The target is an N-acetyltransferase domain-containing protein, possibly a single domain of it: MCFVPYYKVNHCEEAFAWYQDVNLVYLVDGVKLPYSQATLEAMYSYLDRHGELFWIEVKEKGEWFPIGDITLSQDNLPIVIGNSAYQHRGLGKKILSALIELARVKGWKELRVKEIYTYNHASRRCFKSLGFVENGATEKGRSFILELV

The starting binder is a nanobody, numbered sequentially along its chain: QVQLQESGGGLVQPGGSLRLSCAASGRTFSYYAMGWFRQAPGKGREFVASISADGSSTDYTDSVKGRFTISRDNAKNTMYLQMNNLKPEDTATYYCARGLFIRGSRSSDEYDHWGQGTQVTVSS

Computed backbone of the complex, before any changes:
Amino acid sequence: MCFVPYYKVNHCEEAFAWYQDVNLVYLVDGVKLPYSQATLEAMYSYLDRHGELFWIEVKEKGEWFPIGDITLSQDNLPIVIGNSAYQHRGLGKKILSALIELARVKGWKELRVKEIYTYNHASRRCFKSLGFVENGATEKGRSFILELV
Amino acid sequence: QVQLQESGGGLVQPGGSLRLSCAASGRTFSYYAMGWFRQAPGKGREFVASISADGSSTDYTDSVKGRFTISRDNAKNTMYLQMNNLKPEDTATYYCARGLFIRGSRSSDEYDHWGQGTQVTVSS
Repeated sequence: MCFVPYYKVNHCEEAFAWYQDVNLVYLVDGVKLPYSQATLEAMYSYLDRHGELFWIEVKEKGEWFPIGDITLSQDNLPIVIGNSAYQHRGLGKKILSALIELARVKGWKELRVKEIYTYNHASRRCFKSLGFVENGATEKGRSFILELV
Repeated sequence: QVQLQESGGGLVQPGGSLRLSCAASGRTFSYYAMGWFRQAPGKGREFVASISADGSSTDYTDSVKGRFTISRDNAKNTMYLQMNNLKPEDTATYYCARGLFIRGSRSSDEYDHWGQGTQVTVSS
């Protein structure tokens, strides 16, 4: 598994397929509505401007392919494992651990998550397992923080 | 290129009501969340309310919860803000905005198109 810096022409077709899953979109955005192509492009453009956007790639049978996207930023940490075959396999914790280490190397003092929805139990457990603590109530869930120093 | 036009502003007594409308051009209205922001003289633009692309999810700033209701009619390319029990503190220029995403946001930088604004004045 590795993080590949976002490049618009890489893996857009795979990513579009992930965001057609309304159950995944509900966990991410709180709306059961598949992304249009325009929405997908707007999301990645925003994330690339406001953080470090990566593809998550895995190697199988000698080939690398994307399974999700992540963004490292000081005010939020979006993590999406879009390929269903790789969901619920403990990869979220490994991915988040690697992001935490990257933030430490960059000399950051803390990491924040703006909101994890109350019904997104897997995400909540994953962040808490790595030391994130609740930082306040939000409209549809809770915010989280991790002190790095 | 989407264009947004607000209407329904005006002068109202404290405790009164107004209904703002935001008409959007184009055929992609239902792809995007929408929001209402407001700006009082000498202050920054502040979040009022947002609604998801399909209308299923809404968010409000604390000072308007229970008094304001955001809604949308995707068949008419229109978003609304019903404002009840208006207070002098609600006096501002109100702007509609189209979001980048299907979910709403409190952050103005997640919106890429803005209307010209409509004035709401609540005068005691």

All structures and binding effects here are computational predictions, with no experimental measurements behind them.

Under Y32→F, binding to the target is predicted to be better. This CDR1 tyrosine only grazes the target's helical A38 and T39, whereas phenylalanine packs against both and A42, suggesting that the patch prefers a ring without a hydroxyl. The backbone of binder Y31 also gains a hydrogen bond to target T39, and binder E110 a salt bridge to target K114, though binder T58 loses its hydrogen bond to target K140. This design becomes the reference.

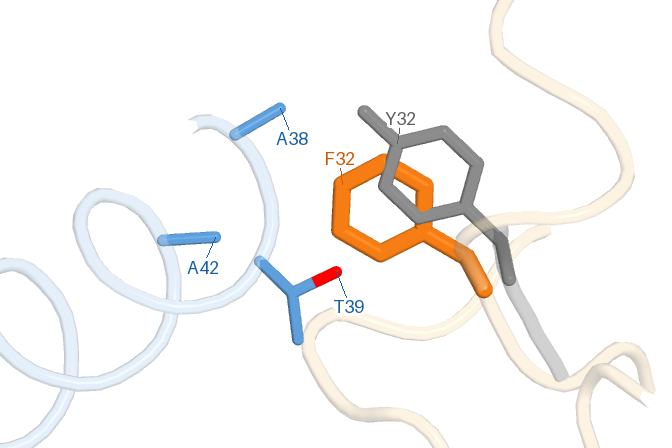
Y32→F beside target A38, T39 and A42, with the old side chain gray, the new one orange and the target's residues blue. These views use one predicted model apiece and draw its polar contacts as dashes; the text goes by what most predictions agree on, which may be fewer bonds.

In terms of predicted binding, A33→G is an improvement over the reference. Neither residue makes a steady target contact from this CDR1 position, so the effect is presumably indirect, perhaps through added backbone freedom. Binder T58 recovers its bond to target K140, and binder D109 gains one to target Y46. The glycine is carried forward.

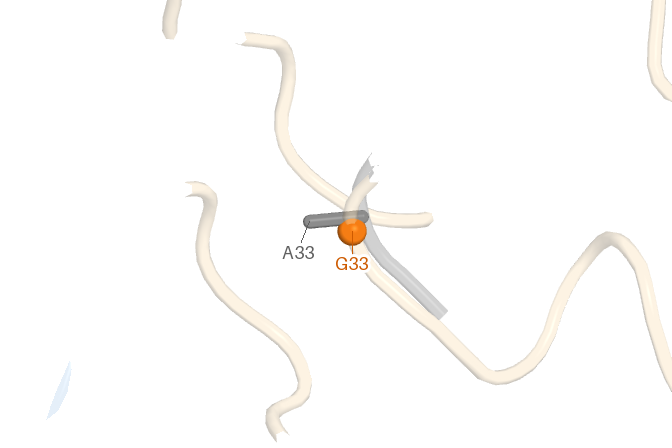
A33→G, with no target residue near enough to draw.

Variant I102→L behaves as a severely compromised binder in the prediction. The CDR3 isoleucine packs against target D29, V31, L33 and Y35; leucine keeps the last three but trades D29 for T39. Binder D109 also comes close to the like-charged target D75. Either change could cost something, but neither clearly explains so large a drop. The isoleucine stays.

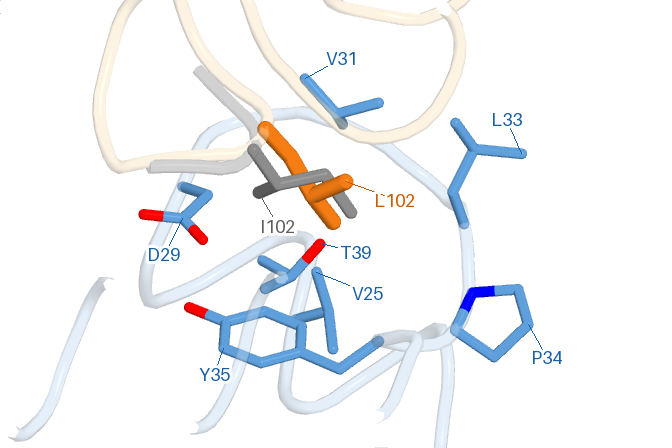
I102→L among target D29, V31, L33, Y35 and T39.

With L100→V, the modelled complex seems more tightly bound. In CDR3, valine does what leucine did, packing on target A42 and Y46 and making a backbone-to-backbone hydrogen bond with M43. The only contact change is the loss of binder T58's bond to target K140, so the contacts don't explain the gain; the shorter side chain may simply fit the helix better. The reference is now Y32→F/A33→G/L100→V.

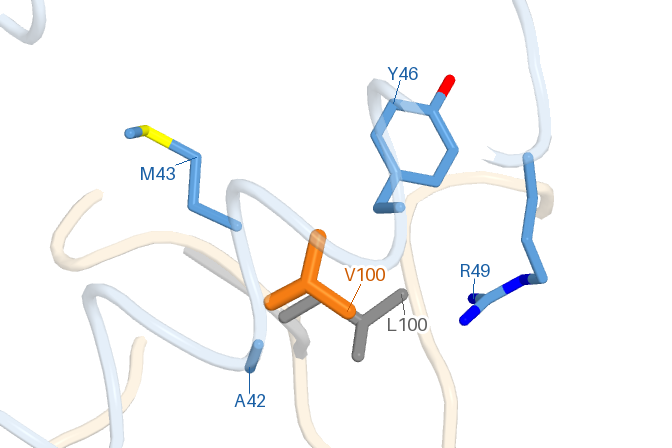
L100→V against target A42, M43 and Y46.

Under D109→W, predicted binding is much worse. The CDR3 aspartate hydrogen-bonds to target Y46, and with tryptophan the nanobody can no longer be placed reliably. The lost bond and the added bulk are both plausible causes.

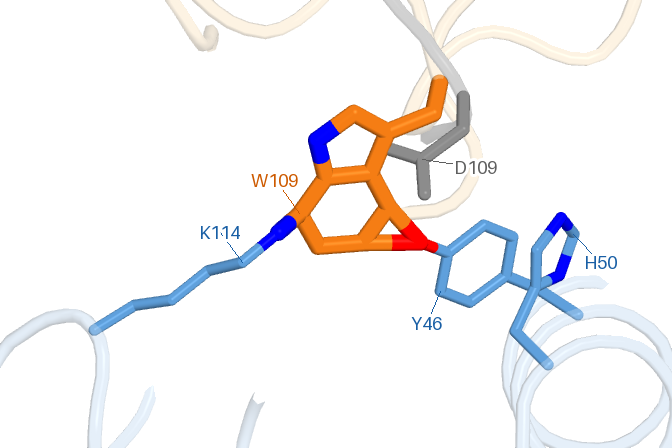
D109→W near target Y46, H50 and K114.

In terms of computed binding, S52→F is a long step backward from the reference. The small CDR2 serine rests against target V31, and the replacement yields no convincing complex. There is probably too little room for a ring, even beside a hydrophobic partner.

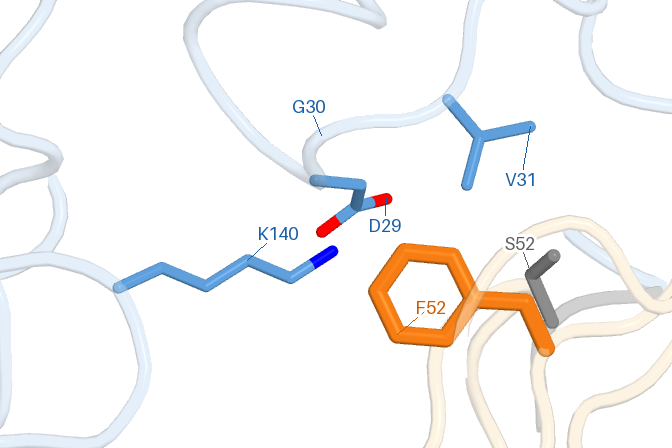
S52→F near target D29, G30, V31 and K140.

Variant R103→L is predicted to be a far poorer binder. This CDR3 arginine both packs on target D29 and forms a salt bridge with it. Leucine offers the carboxylate no polar partner, which may be why no trustworthy binding mode emerges.

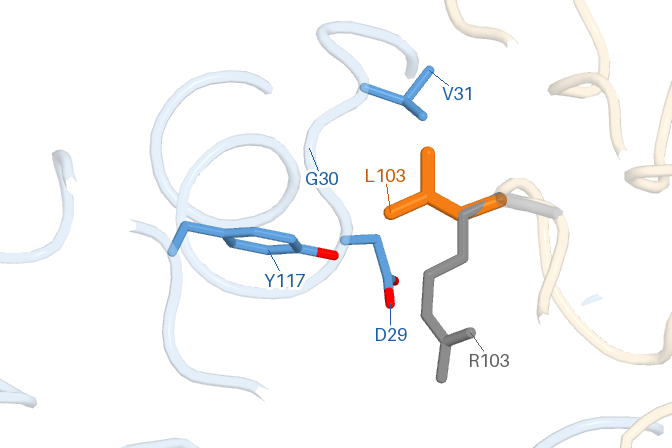
R103→L overlaid on the earlier design's pose, beside target D29, V31 and Y117.

With V100→I, the modelled complex seems far more loosely bound. Isoleucine still touches target Y46 but loses the packing on A42 and the backbone bond to M43. Since leucine, of the same size, made all these contacts, I suspect the problem is shape: the methyl added to valine's branched frame may hold the loop off the helix.

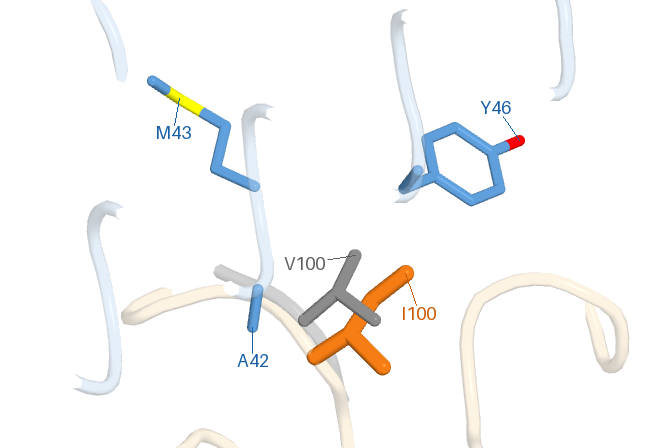
V100→I against target A42, M43 and Y46.

Under S56→F, predicted binding is essentially unaffected. The CDR2 serine just brushes target V31, and phenylalanine finds no lasting contact, as one might expect at the rim of an interface. Binder S52 loses its packing on target V31, and binder R106 its salt bridge to target E139, at little apparent cost. The reference keeps its serine.

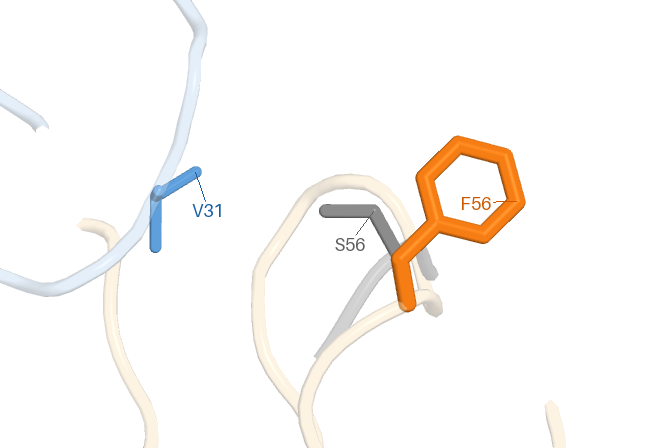
S56→F near target V31.

In terms of predicted binding, D112→F is a major setback. The CDR3 aspartate hardly reaches target A42, yet replacing it leaves the nanobody's placement uncertain. So slight a contact doesn't account for this; the aspartate may help shape the loop, or the ring may not fit.

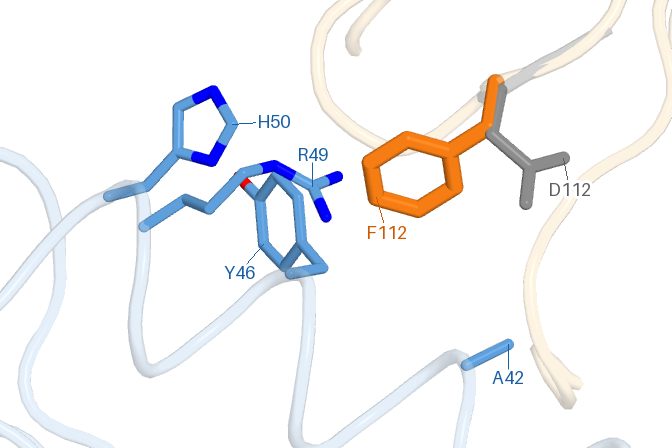
D112→F overlaid on the earlier design's pose, near target A42, Y46, R49 and H50.

Variant V100→F behaves as a badly compromised binder in the model. The nanobody shifts on the target, and phenylalanine holds none of valine's contacts with target A42, M43 and Y46. Binder D109 loses its bond to Y46 as well. The ring appears too large for valine's place against the helix.

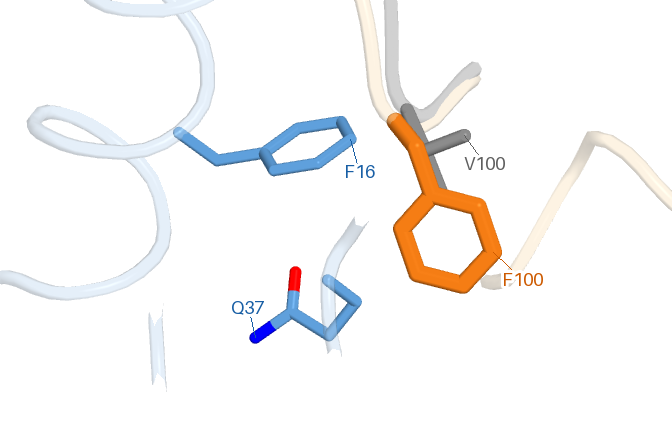
V100→F with the old binder overlaid on the new pose, showing target F16 and Q37.

With V100→Y, the predicted complex seems much more loosely bound. Valine's snug arrangement on target A42, M43 and Y46 gives way to no dependable pose at all, consistent with a site that cannot accommodate an aromatic ring.

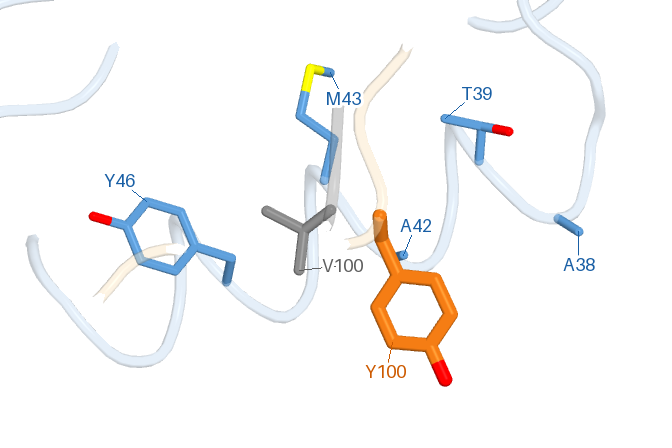
V100→Y overlaid on the earlier design's pose, beside target A42, M43 and Y46.

Under R103→E, binding is expected to be far worse. Glutamate would put a negative charge where arginine pairs with target D29, and the model settles on no clear complex. Since neutral leucine also fares badly, losing the arginine is probably enough, even without repulsion.

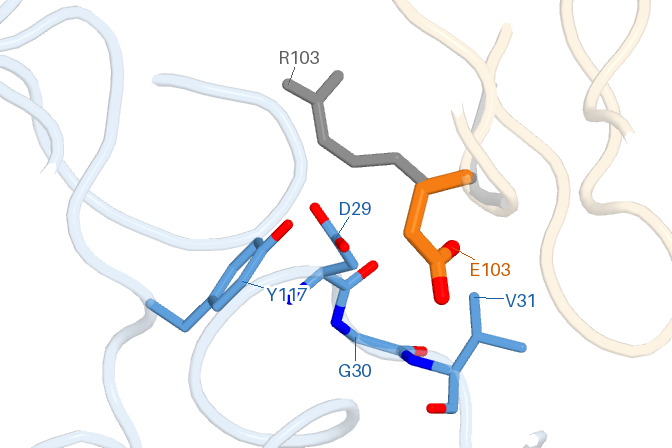
R103→E overlaid on the earlier design's pose, beside target D29, V31 and Y117.

In terms of predicted binding, I102→L, now made with valine at binder position 100, is an improvement over the reference. Leucine retains isoleucine's packing on target D29, V31, L33 and Y35, adds T39, and hydrogen-bonds to D29 through its backbone. Neighboring binder R103 gains a bond from its own backbone to D29 and another to the backbone of target V28. These gains apparently outweigh the loss of the binder's V100 backbone bond, S52 packing and R106 salt bridge. The earlier leucine design differs only at position 100, so the two sites appear coupled, perhaps through how CDR3 seats itself. The leucine joins the reference.

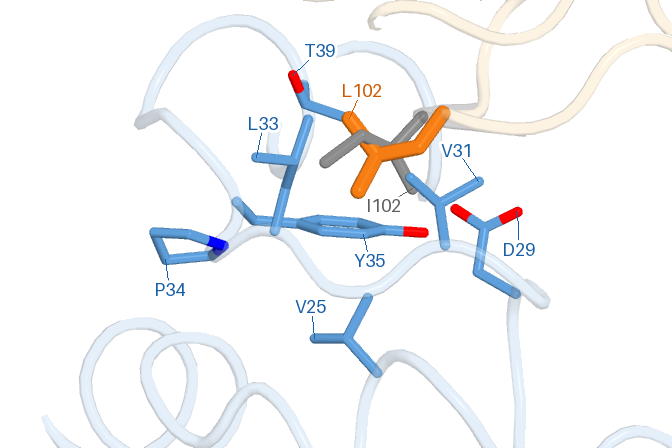
I102→L in the V100 background, among target D29, V31, L33, Y35 and T39.

Variant F101→V is computed to be a much weaker binder. The CDR3 phenylalanine spans target D29, M43 and Y46, and without it no well-defined complex is found. Valine is probably too short to bridge them.

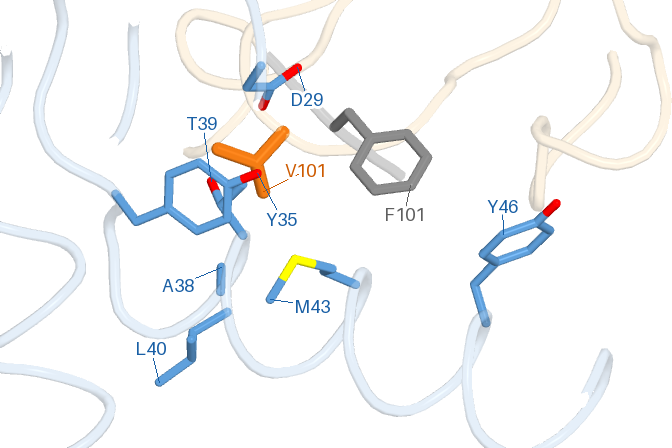
F101→V overlaid on the earlier design's pose, among target D29, Y35, M43 and Y46.

With D59→P, the modelled complex seems about as tightly bound. At this CDR2 position, proline keeps the aspartate's packing on target E139 and removes a like-charge pairing. Binder R106 regains its salt bridge to E139, and binder D109 engages target Y46 and K114, but binder S57 loses its hydrogen bond to target K140. The changes may roughly cancel, and the reference stands.

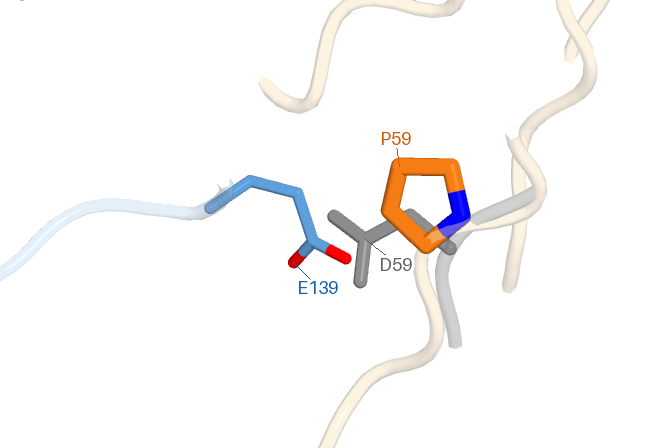
D59→P beside target E139.

Under D54→W, predicted binding is much worse. Both side chains pack on target L33 from CDR2, so tryptophan reaches no new partner. Binder T28 gains packing on target A38, and binder D109 a salt bridge to target K114, but the hydrogen bonds from binder S57 to target K140 and from binder R103 to target V28 disappear. The bulk may be nudging both loops out of position.

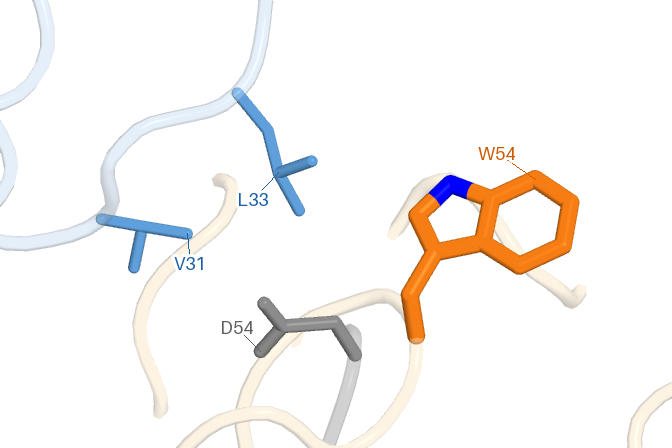
D54→W near target V31 and L33.

The best design is Y32→F/A33→G/L100→V/I102→L, with a confidently modelled interface and far better predicted binding than the start: QVQLQESGGGLVQPGGSLRLSCAASGRTFSYFGMGWFRQAPGKGREFVASISADGSSTDYTDSVKGRFTISRDNAKNTMYLQMNNLKPEDTATYYCARGVFLRGSRSSDEYDHWGQGTQVTVSS

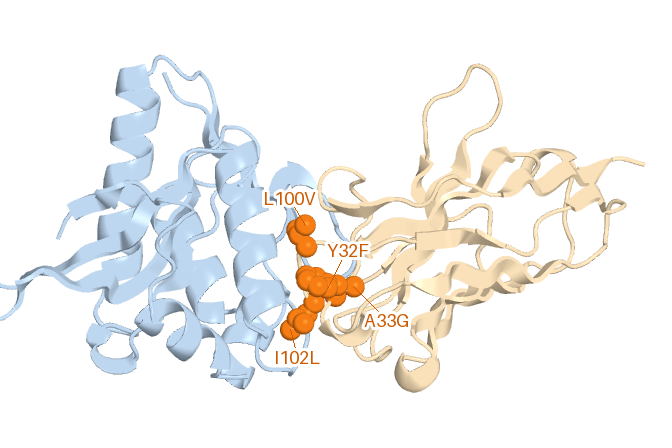
The whole final complex, with the target pale blue, the binder pale orange and the side chains that differ from the start as orange spheres.

For this target, the predictions favor an interface carried by binder positions 100 to 103. Position 100 wants compact valine against target A42 and Y46, and 101 a large hydrophobe such as phenylalanine across D29, M43 and Y46. At 102, leucine suits the target's V31, L33, Y35 and T39, provided 100 is valine, while 103 needs arginine to pair with target D29. CDR1 contributes best with phenylalanine at 32, on target A38, T39 and A42, and glycine behind it at 33. Around this core, binder S57 and E110 provide polar partners for target K140 and K114.

The predictions disfavor isoleucine or aromatics at binder position 100, a smaller side chain like valine at 101, and loss of the positive charge at 103. They also argue against large rings in place of the small polar residues at 52, 54, 109 and 112. Positions 56 and 59 tolerate the replacements tried, but gain nothing from them.